Biochemist: The target is the FDX-ACB domain of the phenylalanine--tRNA ligase beta subunit from Clostridium tetani.

Target sequence: PKFPAVDRDMALLVDDEVLVQDIESIIRNKGGKILEDVKLFDVYKGAQIPEGKKSVAYSIVYRMPNRTLTDAEVNKVHDKIVRTLENNLGAELR

Starting minibinder: QERYEVEAEAEPGIVIEAIWPWRSRGRVNLILSFRDADGRRVDYDAANPEVLANIGITVRVRPR

Predicted starting complex, target first:
């Protein structure tokens, strides 16, 4: 690719019933044209996770094919993704 | 974290990249990441291994 990516990781605490495909759908929808990729890279359900919940970790890659993104642009989109996950799915950023 | 032994096979063209089994409400739940025949990454939350057979993935899960 001609222009650099910006990578962000996030971990979310969600109810077991929340489907990872629904989380990914929100990320892709709200990420819009600067979203290049999203990857689920860990699922955790150990002793620190309340019964009925799971922790899911995502890596998100932001990039434009024709220019370099600023941190401000990425932060605006990423914050919108996080807020939408919180509001729509009850996700809790960890 | 609970530990499981997982065996998985996929139809040609599908590449399984990760499997996360866990137990909730007396059932084993599965989350998978795989690449479909078009090379697209799919993250899929399945309630049991039998559902995956319909999309060309067979999984056997047992506790360690």
């Amino acid at each position: 690719p001609k222009f650099p990516a910006v990578d962000r990781d996030m971990a979310l605490l969600v109810d077991d019933e929340v489907l990872v495909q629904d989380i990914e759908s929100i990320i892709r929808n709200k990420g819009g044209k600067i979203l290049e990729d999203v990857k689920l890279f860990d699922v955790y359900k150990g002793a620190q996770i309340p019964e009925g919940k799971k922790s899911v970790a995502y890596s998100i890659v932001y990039r434009m094919p024709n220019r370099t993104l600023t941190d401000a642009e990425v932060n605006k989109v990423h914050d919108k993704i996080v807020r939408t996950l919180e509001n729509n799915l009850g996700a809790e950023l960890r | 974290q609970e530990r499981y032994e997982v065996e998985a096979e996929a139809e040609p063209g599908i590449v399984i990249e990760a499997i996360w089994p866990w137990r909730s409400r007396g059932r084993v739940n599965l989350i998978l990441s795989f690449r479909d025949a078009d090379g697209r990454r799919v993250d899929y939350d399945a309630a049991n291994p039998e559902v995956l057979a319909n999309i060309g993935i067979t999984v056997r899960v047992r506790p360690r």

Structural biologist: Every structure and binding outcome here comes from computation rather than experiment.

Biochemist: The first trial is D43S. Binder Asp43, on strand 4, rests against target Leu40 and near target Glu24. Would the edit hurt binding?

Structural biologist: No, it's predicted to help, and it is carried forward. Ser43 keeps the Leu40 contact, touches target Val20 and hydrogen-bonds to Glu24, while binder Arg41 gains a backbone hydrogen bond with target Arg28. Replacing repulsion between acids with a hydrogen bond probably explains the gain.

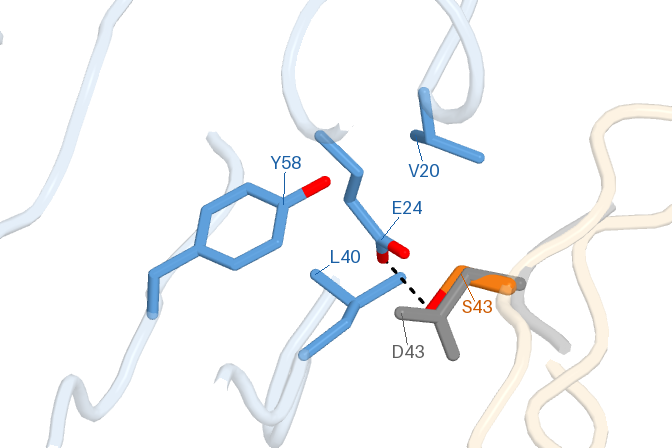
D43S near target Val20, Glu24 and Leu40, with the old side chain gray, the new one orange and target residues blue. These views use one predicted model apiece and draw its polar contacts as dashes; the text follows the consensus of the predictions, so the two can differ.

Biochemist: In W22F/R25K, binder Trp22 on strand 2 touches target Asp16, Lys45 and Lys54, and binder Arg25, in a loop, pairs with target Glu17. Does the binder become less sticky?

Structural biologist: No, it's predicted to become stickier, and both edits stay. Phe22 and Lys25 keep the same partners, and binder Ser24 now lies against Asp16. The smaller ring may fit better, but this trial can't separate the edits.

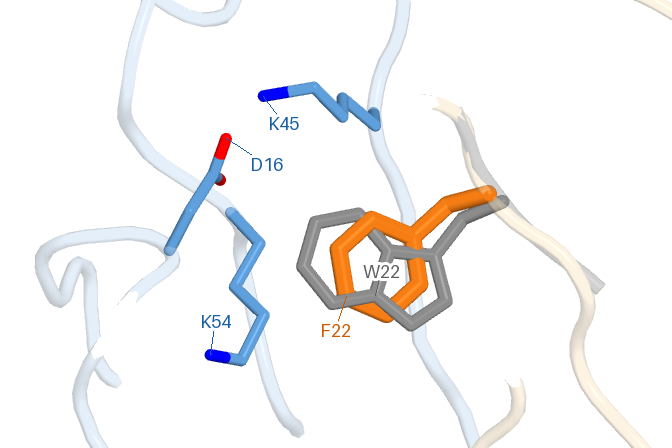
W22F beside target Asp16, Lys45 and Lys54.

Biochemist: L32I/A47V changes binder Leu32 on strand 3 and Ala47 in a loop, neither in lasting contact with the target. Does it outperform the best design so far?

Structural biologist: Yes, it's predicted to, so both edits are kept. Neither new residue engages the target consistently either, so the contacts don't explain the gain.

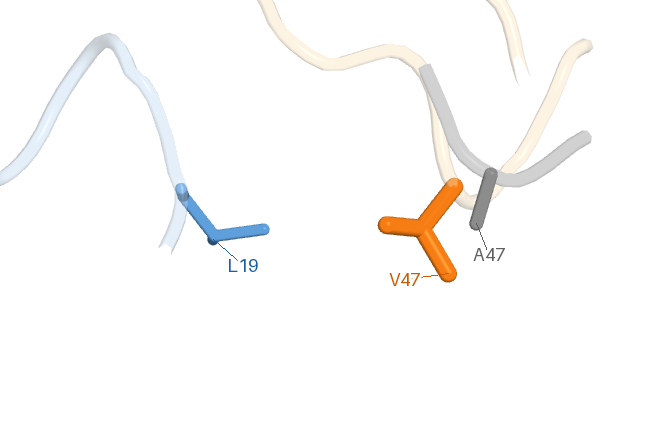
A47V with target Leu19.

Biochemist: S43W/Y44Q replaces binder Ser43, which meets target Glu24 and Leu40, and its strand neighbor Tyr44, which leans on target Gln21. Is it true that this binds more poorly?

Structural biologist: Yes, far more poorly in the prediction. Trp43 touches target Val20, Glu24, Lys39 and Leu40 without serine's hydrogen bond, and Gln44 has no stable partner. Binder Asp45 loses its bonds to target Gln21 and Lys54. Bulk may displace the strand, though either edit could be responsible.

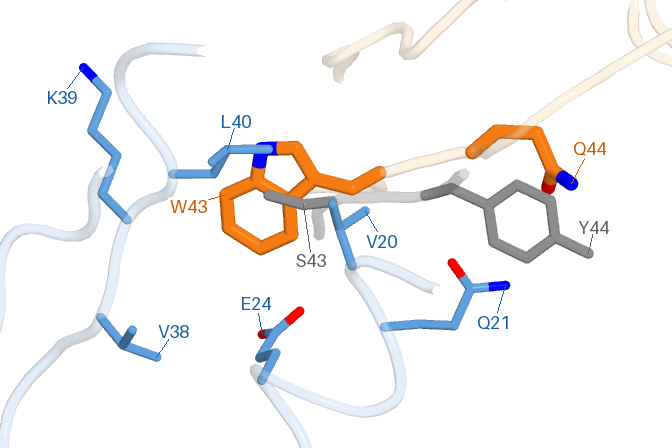
S43W/Y44Q among target Val20, Gln21, Glu24, Lys39 and Leu40.

Biochemist: Binder Phe22 touches target Lys45 and Lys54, and binder Ile31, on strand 3, nestles against target Val20, Val43 and Lys54. What happens to affinity with F22Y/I31W?

Structural biologist: Predicted affinity falls sharply. No reliable bound arrangement emerges, so there are no new contacts to interpret. Tryptophan may be too large for isoleucine's niche, but the tyrosine could also contribute.

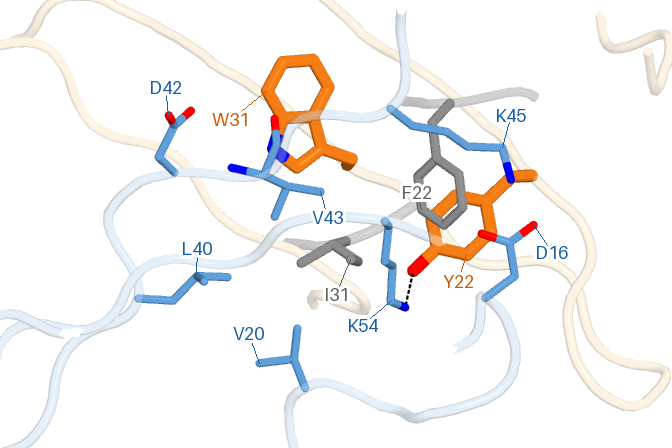
F22Y/I31W with target Val20, Val43, Lys45 and Lys54.

Biochemist: Binder Trp20, on strand 2, spans target Leu40, Phe41, Asp42 and Val43. Is it correct that W20M outperforms the best design so far?

Structural biologist: No, it's predicted to underperform badly. Met20 misses Phe41, and binder Ile31 and Asp45 lose their hold on target Lys54. A flexible chain probably can't cover this target strand as the broad indole ring does.

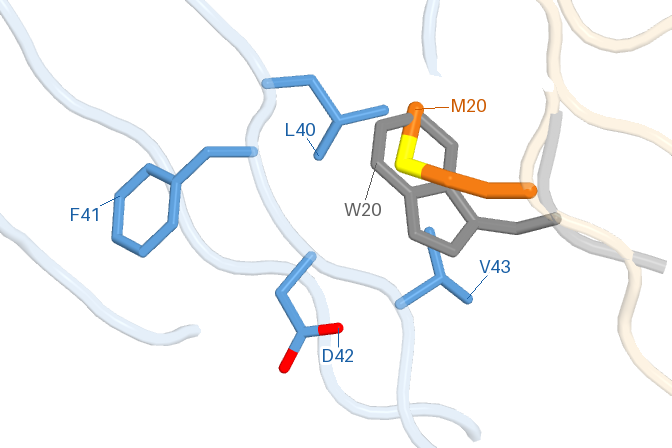
W20M against target Leu40, Phe41, Asp42 and Val43.

Biochemist: Binder Gln1 touches target Tyr44. Binder Arg41, on strand 4, forms a salt bridge with target Asp37 and lies against target Lys39 despite their like charges. Would Q1K/R41V hurt?

Structural biologist: Yes, it's predicted to hurt greatly. Lys1 and Val41 only graze the target, and the salt bridge disappears. That loss is a plausible cause, although the edits aren't tested separately.

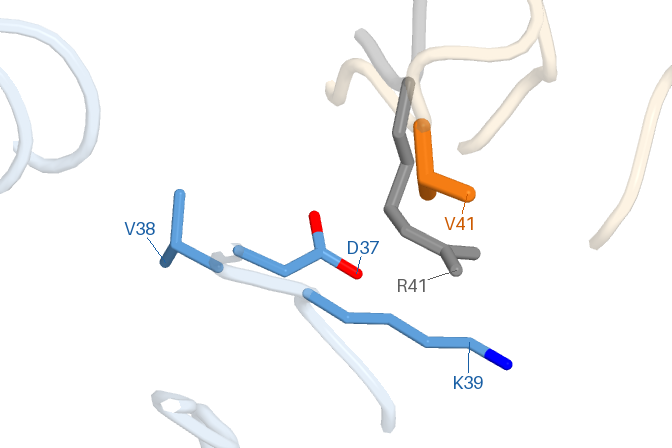
R41V near target Asp37, Val38 and Lys39.

Biochemist: F22W restores tryptophan where binder Phe22 meets target Lys45 and Lys54. Does the binder become less sticky?

Structural biologist: Yes, it's predicted to be less sticky, even though Trp22 keeps those contacts and adds target Asp16. This isolates a preference for phenylalanine, perhaps because its smaller ring sits more comfortably against the lysines' hydrocarbon stems.

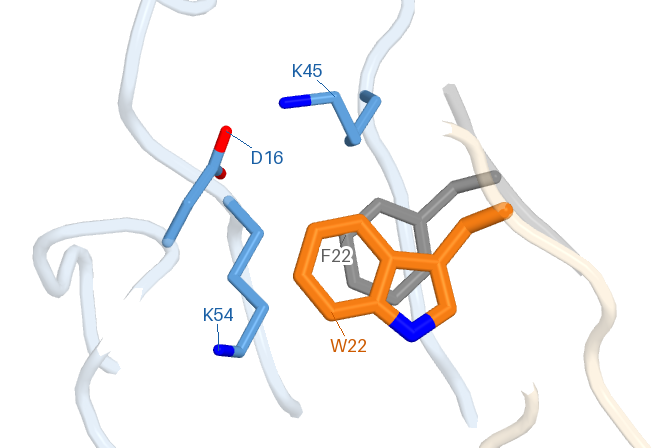
F22W beside target Asp16, Lys45 and Lys54.

Biochemist: S43K puts a positive charge where binder Ser43 hydrogen-bonds to target Glu24 and touches target Leu40. Does it outperform the best design so far?

Structural biologist: No, its computed binding is far worse. Lys43 forms a salt bridge with Glu24 and a hydrogen bond to target Val38's backbone. However, binder Tyr44 leaves target Gln21, and binder Asp45 loses target Lys54. Accommodating the long chain seems to cost more than the new bonds return.

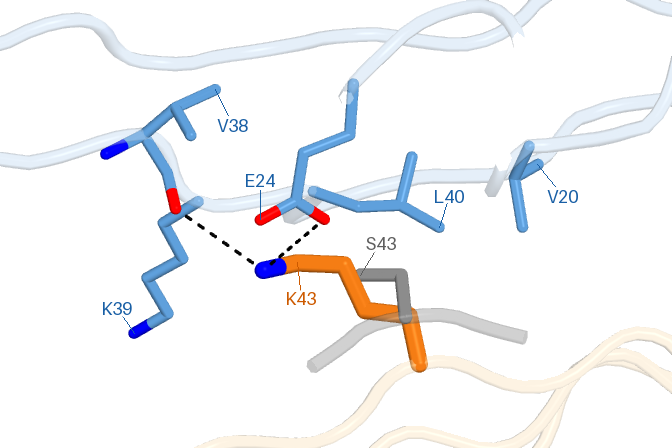
S43K among target Glu24, Val38, Lys39 and Leu40.

Biochemist: Binder Trp20 covers target Leu40 through Val43, and binder Ser24, on the same strand, hydrogen-bonds to target Asp16. Would you say W20I/S24K binds more poorly?

Structural biologist: Yes, that's the prediction. Ile20 reaches only Val43, while Lys24 trades the hydrogen bond for a salt bridge with target Glu17. Binder Ile31 also slips off target Val43 and Lys54. The lost packing probably outweighs the new charge pair.

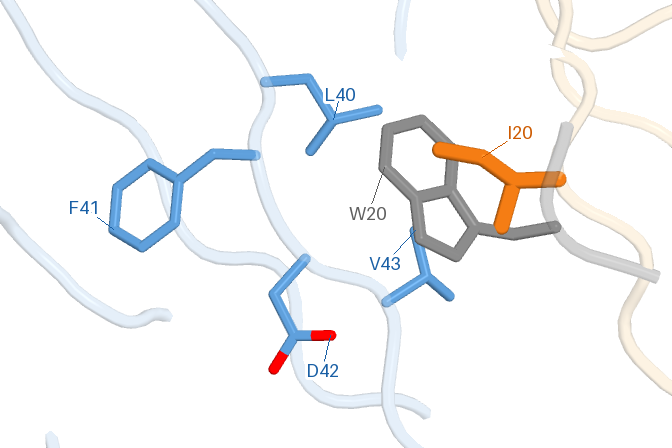
W20I against target Leu40, Phe41, Asp42 and Val43.

Biochemist: What happens to affinity when W20V alone replaces binder Trp20 over that same target stretch?

Structural biologist: Computed affinity falls steeply. The valine touches only target Val43. As with methionine and isoleucine, being hydrophobic appears insufficient without tryptophan's breadth.

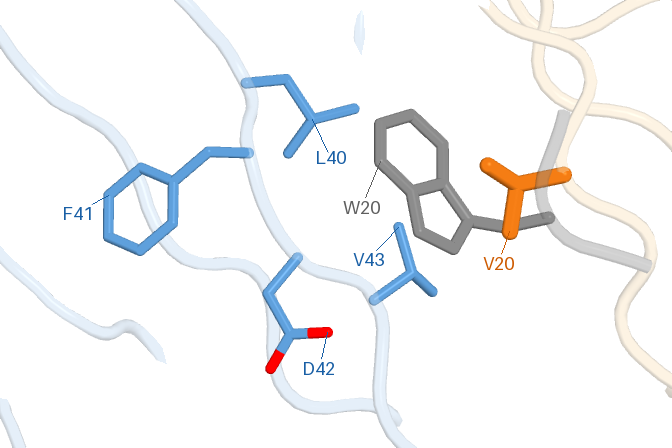
W20V against target Leu40, Phe41, Asp42 and Val43.

Biochemist: Binder Ile31 contacts target Val20, Val43 and Lys54, and binder Tyr44 contacts target Gln21. Is it fair to say I31L/Y44N outperforms the best design so far?

Structural biologist: No, it's predicted to do much worse. Leu31 loses Lys54, while Asn44 still touches Gln21 and adds a hydrogen bond to it. Isoleucine's branching, tyrosine's ring or both may matter.

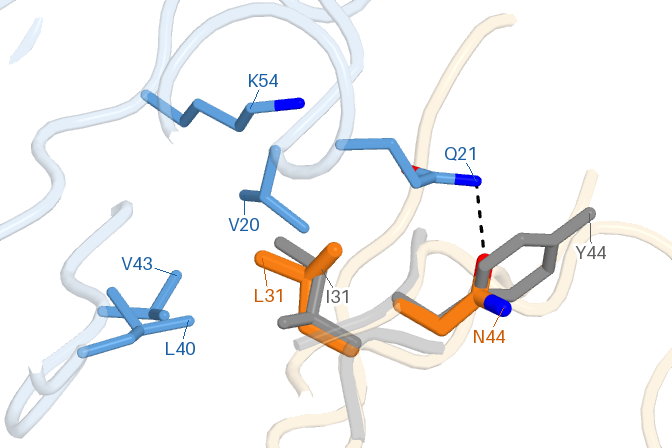
I31L/Y44N with target Val20, Gln21, Val43 and Lys54.

Biochemist: I31L/S43N pairs that same Ile31 edit with a change to binder Ser43, the partner of target Glu24 and Leu40. Would it hurt binding?

Structural biologist: Yes, it's expected to hurt a great deal. Asn43 preserves serine's contacts, including the hydrogen bond, and Leu31 again misses target Lys54. Leucine is the shared suspect, but it is never tried alone, and asparagine's extra size could count too.

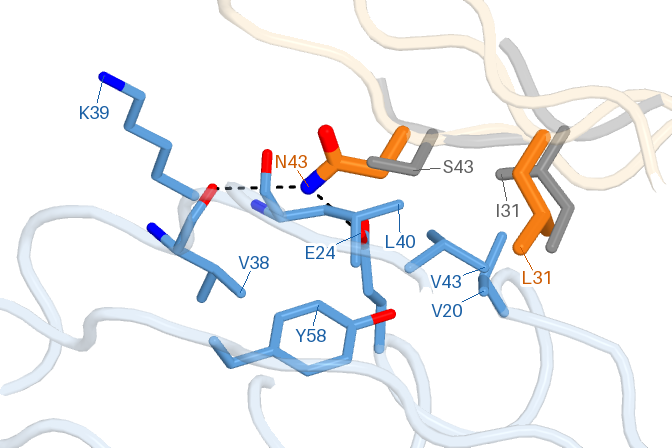
I31L/S43N with target Val20, Glu24, Leu40 and Val43.

Biochemist: With S43L alone, replacing that binder serine beside target Glu24 and Leu40, does the binder become less sticky?

Structural biologist: Yes, less sticky by prediction. Leu43 touches target Val20, Glu24 and Leu40, but its side chain can't hydrogen-bond. As with lysine, binder Tyr44 and Asp45 lose target Gln21 and Lys54 respectively, suggesting that this spot suits something small and polar.

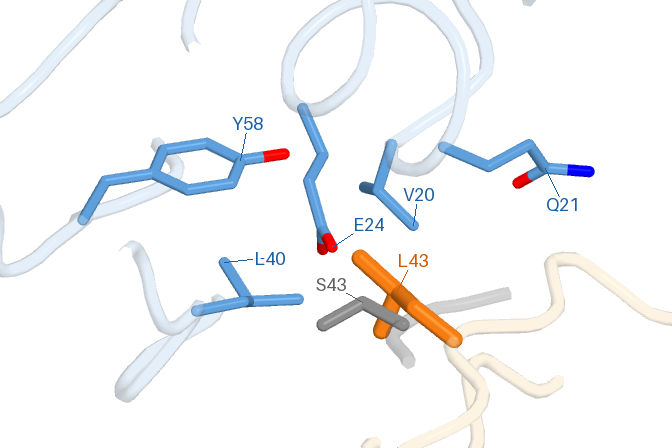
S43L among target Val20, Gln21, Glu24 and Leu40.

Biochemist: R41K/Y44L alters binder Arg41, which meets target Asp37 and Lys39, and binder Tyr44, against target Gln21. Does it outperform the best design so far?

Structural biologist: No, it's predicted to underperform. Lys41 keeps the Asp37 salt bridge but no longer rests on Lys39, and Leu44 merely brushes target Val20 and Gln21. Binder Asp45 also loses target Lys54. Thinner packing at either edited position may be the cause.

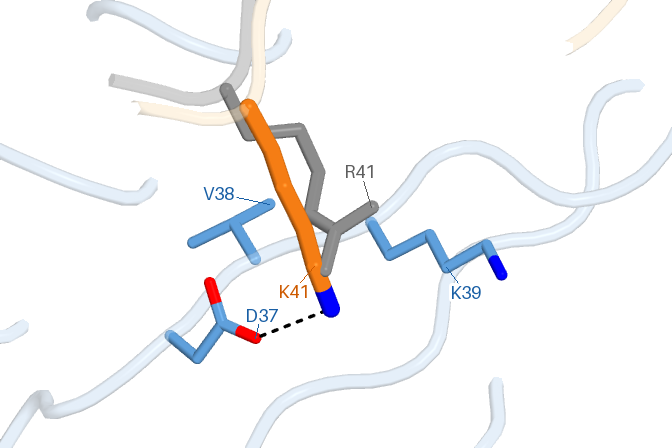
R41K near target Asp37, Val38 and Lys39.

Biochemist: Binder Asp45, on strand 4, touches target Leu19, makes a backbone hydrogen bond with target Gln21 and pairs with target Lys54. R41M/D45I replaces it along with the arginine that pairs with target Asp37. Is it true that this binds more poorly?

Structural biologist: Yes, predicted binding is far poorer, and the binder can't be placed with any certainty. Removing the charges behind both salt bridges is a likely reason, but neither edit can be singled out.

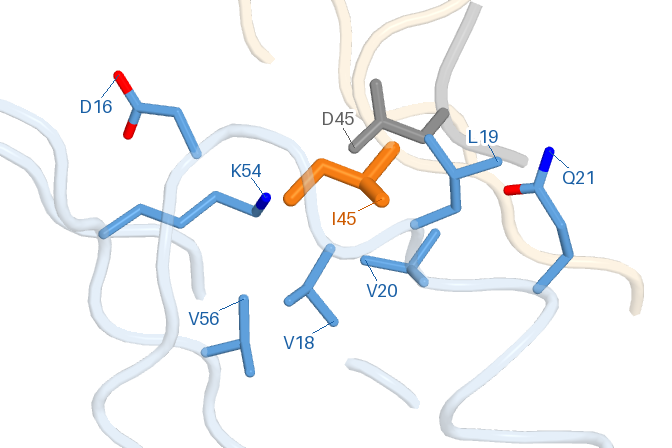
D45I, with the variant laid onto the earlier design's pose, near target Leu19, Gln21 and Lys54.

Biochemist: Binder Phe22 lies on target Lys45 and Lys54, and binder Arg41 pairs with target Asp37. What happens to affinity with F22Q/R41D?

Structural biologist: Modelled affinity falls. Gln22 shifts to target Val43, and Asp41 puts a negative charge beside Asp37. New bonds, including a salt bridge from binder Glu17 to target Lys39, apparently don't offset the repulsion, the missing ring or both.

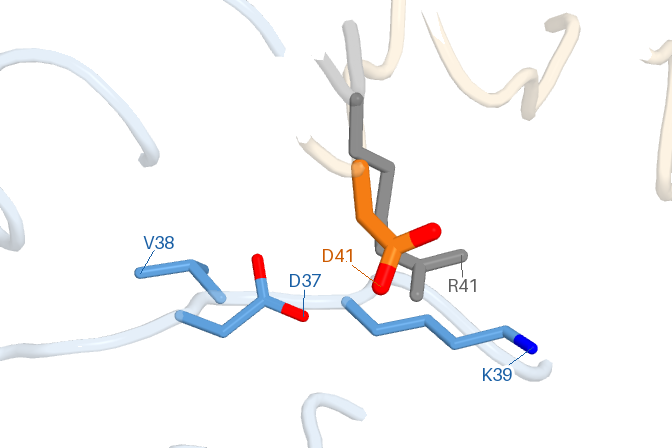
R41D near target Asp37, Val38 and Lys39.

Biochemist: Binder Arg23, on strand 2, just skims target Lys45, and binder Val42, on strand 4, has no regular target partner. Is it correct that R23L/V42Q outperforms the best design so far?

Structural biologist: No, predicted performance is on par, so the edits aren't kept. Leu23 skims Lys45 too, and Gln42 hardly reaches target Glu24. Both side chains seem peripheral.

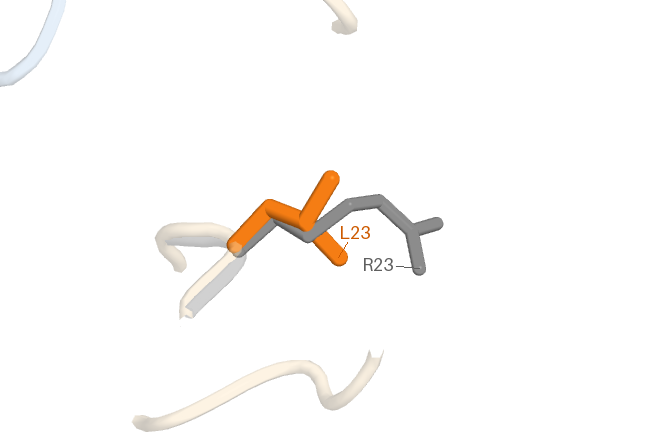
R23L, with no target residue close enough to be drawn.

Biochemist: Which design is best overall?

Structural biologist: The one from the third trial, carrying W22F/R25K/L32I/D43S/A47V. It is predicted to bind far better than the start, with a confidently modelled interface.

Final sequence: QERYEVEAEAEPGIVIEAIWPFRSKGRVNLIISFRDADGRRVSYDAVNPEVLANIGITVRVRPR

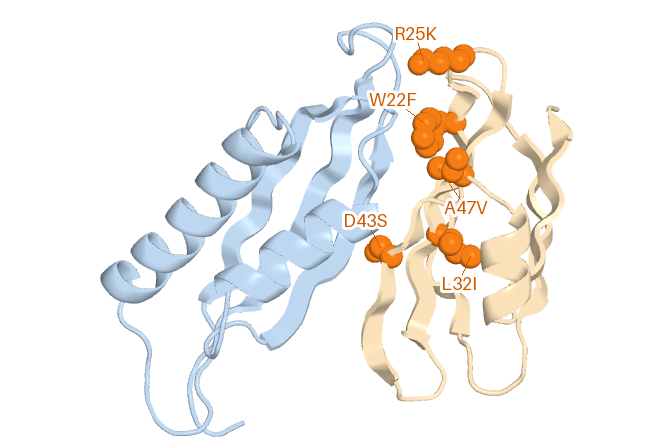
The whole final complex, target pale blue and binder pale orange, with side chains that differ from the start as orange spheres.

Biochemist: What does this target want from a binder?

Structural biologist: The predictions favor side chains sized to each site. Single edits give the clearest lessons: a broad tryptophan at binder position 20 across target Leu40 through Val43, phenylalanine at binder position 22 against target Lys45 and Lys54, and a small, hydrogen-bonding serine at binder position 43 beside target Glu24.

Combined edits suggest, less firmly, keeping binder Ile31 against target Val20, Val43 and Lys54, and binder Tyr44 on target Gln21. They also support the salt bridges from binder Arg41 and Asp45 to target Asp37 and Lys54 respectively.

On the binder, the predictions argue against shrinking position 20, enlarging position 22, or putting an acid or a bulky residue at 43. Judge a new contact by what happens around it, because several variants with weaker predicted binding gain contacts locally while losing the salt bridge to target Lys54.